An aspartate on a surface loop stands out at this site on the target, a cupin from Lentzea, where it sits among prolines and small hydrophobic side chains. Every structure and binding outcome here is a computer prediction, not a measurement.

Target: MRGDVVISPSGEEIVLVDVGRRVLHDDPVIRVWEVTLEPGETHPWHLHHNPYVVLSIEGSEGRMDWLDGSGPRFISEHRGGFVYRPVSPVHRLTNIGTTFYRNRLVELKDLGENLPEPLDVRPDDVGVRTVTDVTLDLEGPHVLAALDGEDVRLHPGGPCRLDGEWFVVELAYLAR

Starting minibinder: MSEGRLRELEERLREILAEKYPMWARFFGRNPLSFRAILRDYLYISENEGQRPLAEEFYPPKLAAAMREALEEVR

That aspartate, D68, meets binder helices 2 and 5, while helix 3 runs past the target's P86 and V87. Each trial mutates the reference, meaning the best design so far.

## Trial 1: positions 38 and 59

The mutations are I to W at position 38, which rests against target V87 and P89, and Y to I at position 59, which covers target P86. Predicted engagement with the target fades, and no reliable pose emerges. Tryptophan may be too bulky, or isoleucine a poor cover for proline.

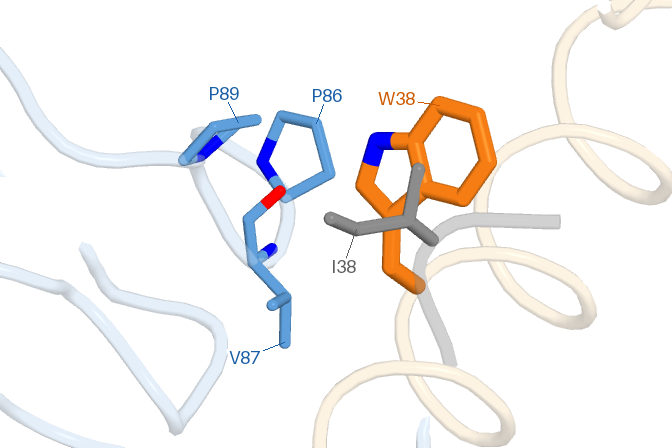
I to W at position 38 near P86, V87 and P89, with the old side chain gray, the new orange and target residues blue. Here and below, any dashes link polar atoms that lie close in one sampled model; the discussion ignores those that don't recur across predictions.

## Trial 2: position 62

K to E at position 62 replaces a helix 5 lysine that lies against target D68 and hydrogen-bonds to its backbone. The modelled complex is far less stable. Its pose is uncertain, but a negative charge beside D68 plausibly causes repulsion.

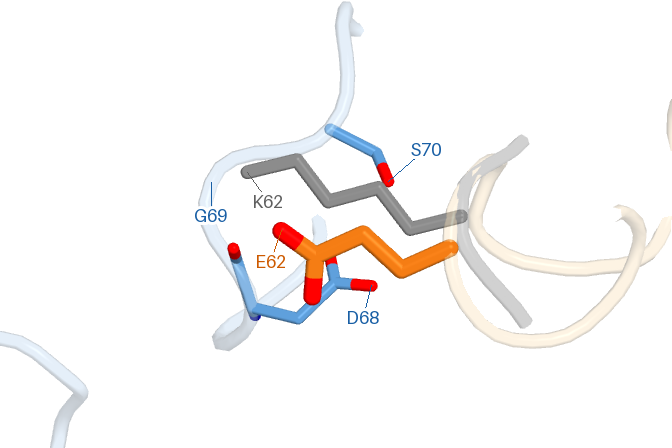
K to E at position 62, overlaid on the earlier pose near target D68, G69 and S70.

## Trial 3: positions 23 and 40

M to K at position 23 alters a contact with target P9, L67 and D68, and R to H at position 40 replaces target D120's salt-bridge partner. Computationally, the variant binds less favorably, without a dependable pose. Burying lysine against a partly hydrophobic patch could be costly, though either mutation may be responsible.

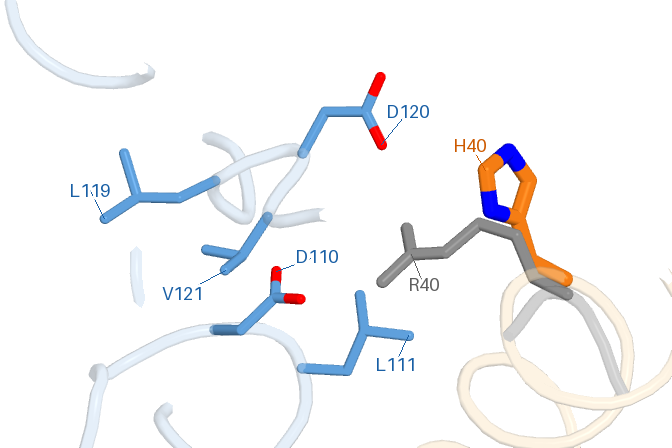
R to H at position 40, overlaid on the earlier pose near target L119 and D120.

## Trial 4: position 33

L to G at position 33 removes a side chain touching target L111. In silico, this should lower affinity. The binder cannot be placed reliably; glycine may loosen helix 3 as well as giving up the contact.

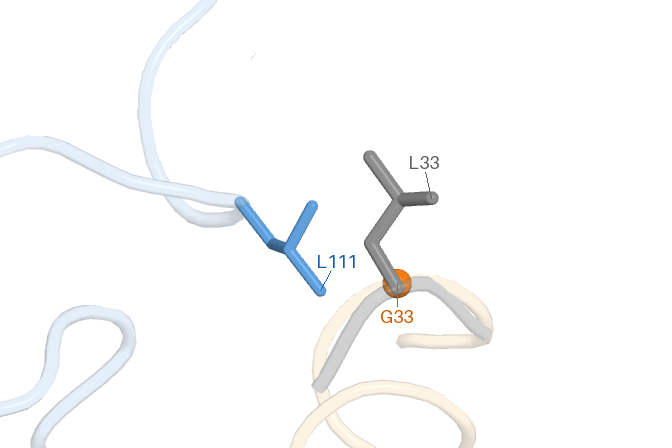
L to G at position 33, overlaid on the earlier pose near target L111.

## Trial 5: position 33

L to N at position 33 makes that same neighbor of L111 polar. The predicted effect on binding is negligible. Asparagine only grazes target L111, G112 and E113, so the leucine contact seems dispensable, and glycine's problem was perhaps flexibility.

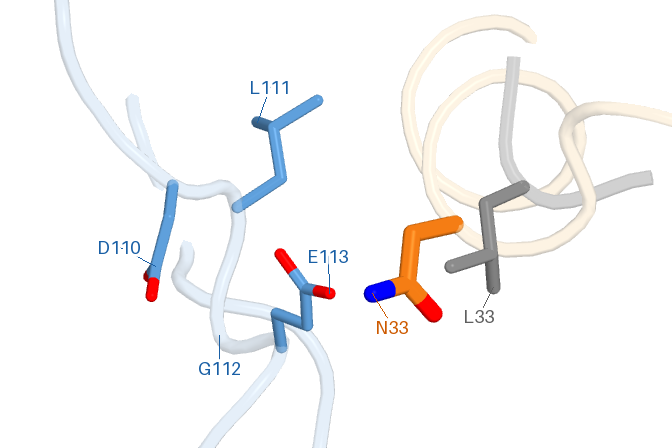
N replacing L at position 33, near target L111, G112 and E113.

## Trial 6: positions 37 and 38

A to Y at position 37 and I to M at position 38 change neighbors that both touch target V87. Engagement likely weakens, and the pose becomes uncertain. Tyrosine may not fit alanine's space, or methionine may fit less snugly than isoleucine.

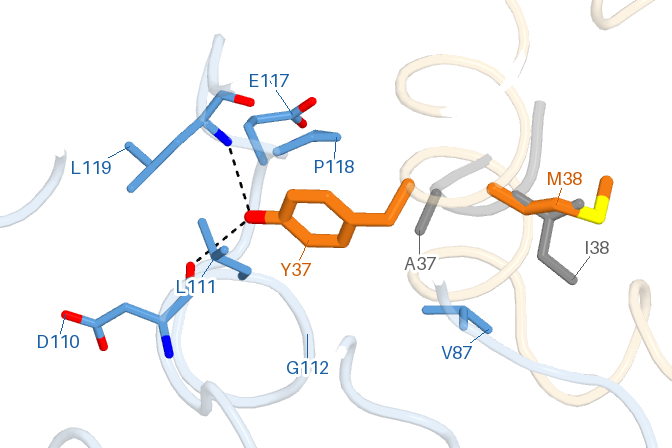
A to Y at position 37 and I to M at position 38, near target V87, L111 and P118.

## Trial 7: positions 23 and 33

M to F at position 23, against target P9, L67 and D68, comes with L to R at position 33, against target L111. The modelled complex is more stable, and both mutations enter the reference. F23 additionally reaches target V6 and S8, while R33 hydrogen-bonds to the backbone of target G112, L115 and P116. A broad ring suits the patch, and arginine suits exposed carbonyls, so either could help.

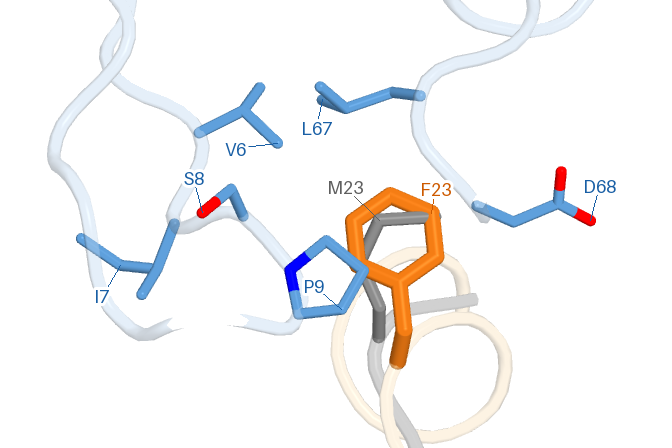
M to F at position 23, near target V6, S8, P9, L67 and D68.

## Trial 8: positions 38 and 40

I to F at position 38 enlarges the residue against target V87 and P89. R to L at position 40 replaces an arginine now touching target D120 and hydrogen-bonding to the P118 backbone. Computed binding compares unfavorably with the reference. L40 still meets P118, but F38 finds no lasting contact, suggesting that a ring fits poorly there.

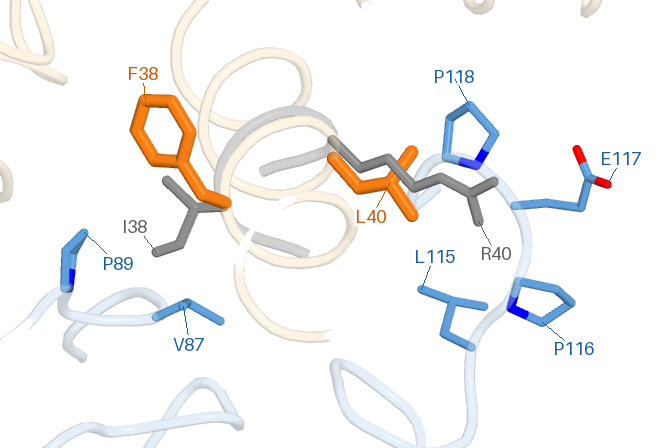
I to F at position 38 and R to L at position 40, near target V87, P89 and P118, with the old binder overlaid on the new pose.

## Trial 9: position 23

F to L at position 23 shrinks the residue spanning target V6, S8, P9, L67 and D68. In silico, affinity should drop. Leucine misses V6, and binder R33 trades some backbone bonds for a salt bridge with target D110. The ring's greater reach probably matters.

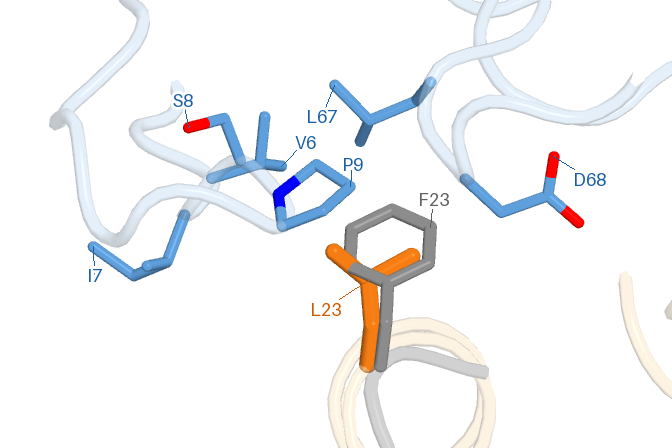
F to L at position 23, near target V6, P9 and L67.

## Trial 10: positions 26 and 40

R to L at position 26 and R to L at position 40 replace arginines that hydrogen-bond to the target backbone at I7 and P118, respectively. The predicted effect is unfavorable. L26 only skims I7, and L40 has no consistent partner. Leucine cannot make those bonds, though which loss matters is unresolved.

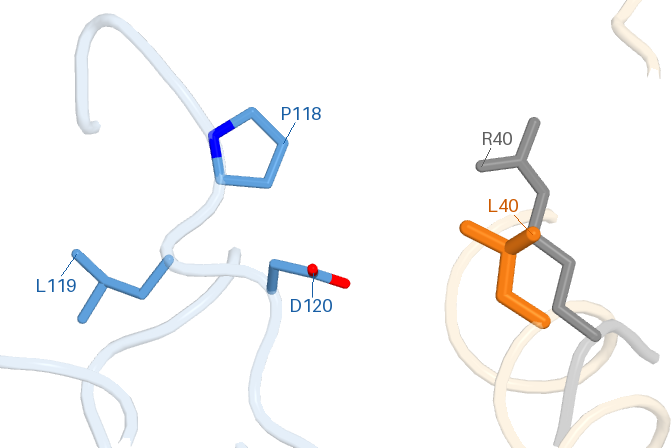
R to L at position 40, near target P118, L119 and D120.

## Trial 11: positions 6 and 36

L to R at position 6 changes a helix 1 residue with no regular target contact, and R to N at position 36 replaces target E117's salt-bridge partner. Engagement likely holds about steady, and the reference stays. Neither new residue keeps a contact, so that bridge appears to contribute little.

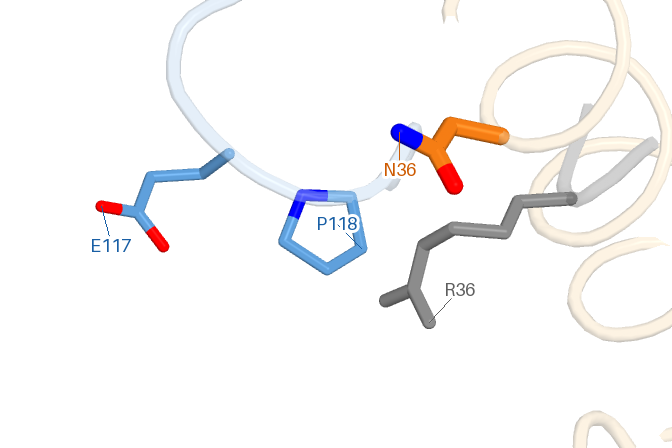
R to N at position 36, near target E117 and P118.

## Trial 12: position 34

S to V at position 34 replaces a helix 3 serine that only brushes target V87. The modelled complex gains stability and becomes the reference. V34 nestles against target L47, and binder Y44 gains a hydrogen bond to target D124, although R33 loses its backbone bonds. Valine probably fills a hydrophobic gap that serine left open.

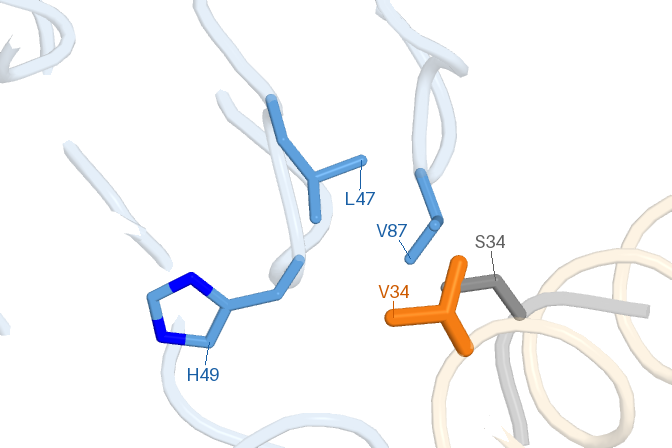
S to V at position 34, near target L47, H49 and V87.

## Trial 13: positions 9 and 45

L to V at position 9, which has no lasting target contact, accompanies I to L at position 45, which grazes target P86 and P123. Computed binding compares favorably, and both mutations are carried forward. L45 settles against P123, and binder R33 gains a salt bridge with target D110 and backbone bonds to L115 and E117. Leucine's shape may suit P123 better, but an indirect effect of V9 remains possible.

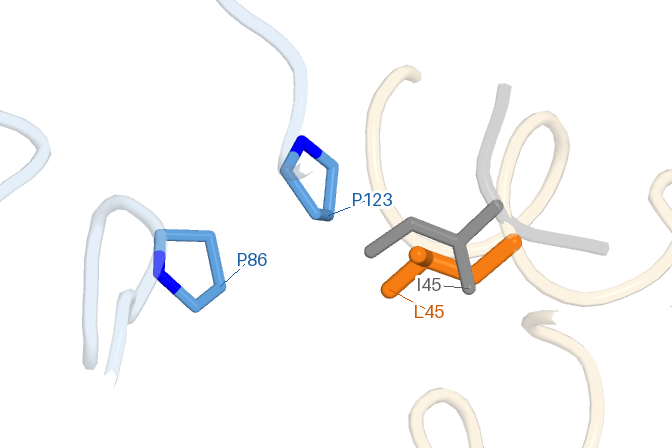
I to L at position 45, near target P86 and P123.

## Trial 14: position 40

R to N at position 40 shortens a residue that touches target D120 and bonds to the backbone of P118 and L119. In silico, affinity should hardly change, so the reference stays. N40 only brushes P118, while binder D41 gains a salt bridge with target R122, perhaps compensating. Arginine looks replaceable here, which cautions against blaming position 40 for the earlier paired losses.

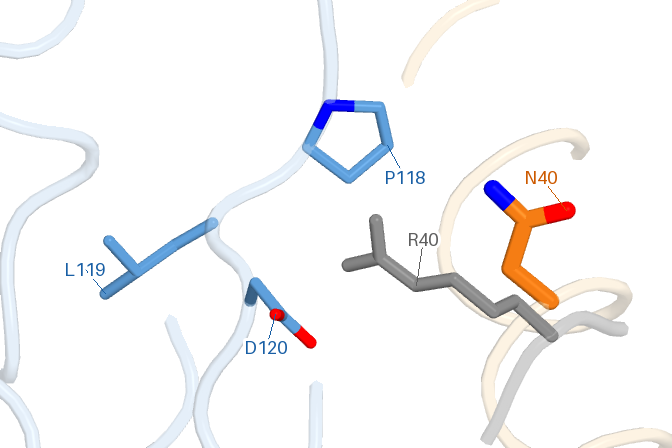
R to N at position 40, near target P118, L119 and D120.

## Trial 15: positions 14 and 58

R to L at position 14, with no regular target contact, joins F to L at position 58, which lies over target R85 and P86. The predicted effect on binding is negative. L58 keeps P86 but loses R85, including a backbone hydrogen bond. The flat ring may be what holds helix 4 against that strand.

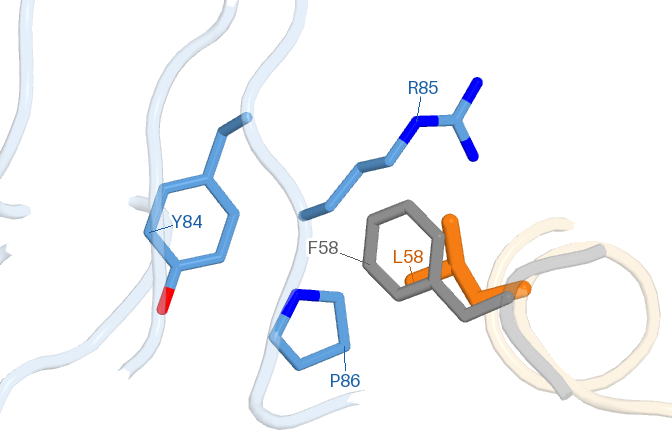
F to L at position 58, near target Y84, R85 and P86.

## Trial 16: positions 58 and 65

F to L at position 58, over R85 and P86, now comes with A to R at position 65, which lacks a persistent target contact. Engagement likely fades. L58 again retains only P86, and R65 finds no partner. The repeated loss points toward the shared mutation, though it is never tested alone.

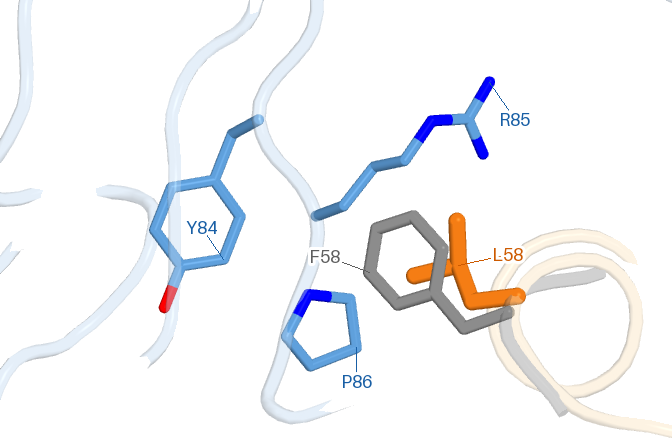
F to L at position 58, beside target R85 and P86.

## Trial 17: position 59

Y to S at position 59 removes a loop residue's ring from target P86. The modelled complex is less stable. Serine leaves P86 and merely grazes target W66, while binder L45 loses target P123. Aromatic rings stack well on proline, which probably explains the preference for tyrosine.

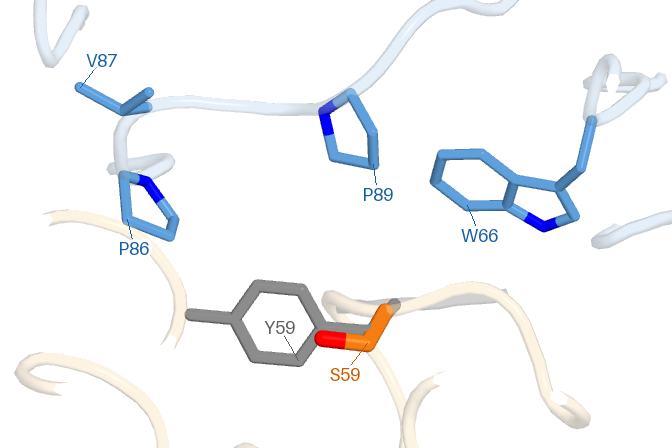
Y to S at position 59, near target W66, P86 and P89.

## What the target wants

The best design comes from trial 13 and is predicted to bind far better than the start, with a confidently modelled interface. It carries V9, F23, R33, V34 and L45.

Final design: MSEGRLREVEERLREILAEKYPFWARFFGRNPRVFRAILRDYLYLSENEGQRPLAEEFYPPKLAAAMREALEEVR

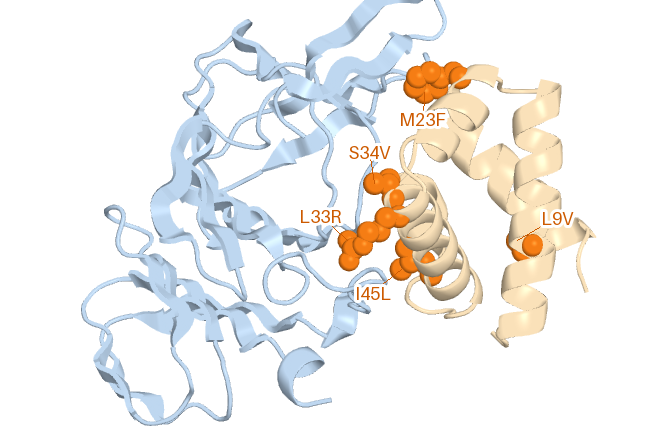
The final complex, with the target pale blue, the binder pale orange and side chains that differ from the start as orange spheres.

The predictions favor aromatic rings at binder position 23, across the target's V6, P9 and L67, and at positions 58 and 59, over P86. Along helix 3 they favor valine at 34 against L47 and, less certainly, leucine at 45 against P123, alanine at 37 and isoleucine at 38 beside V87. Near target D68 they favor keeping lysine at 62. Binder W24 and F27 also line the interface but go untested.

Arginine at 33 suits the target's acidic D110 and nearby backbone, though its benefit is never isolated, while the arginines at 36 and 40 appear replaceable. The predictions argue against glycine at 33, smaller replacements for the rings at 23, 58 and 59, probably bulky rings at 37 and 38, and above all a negative charge at 62.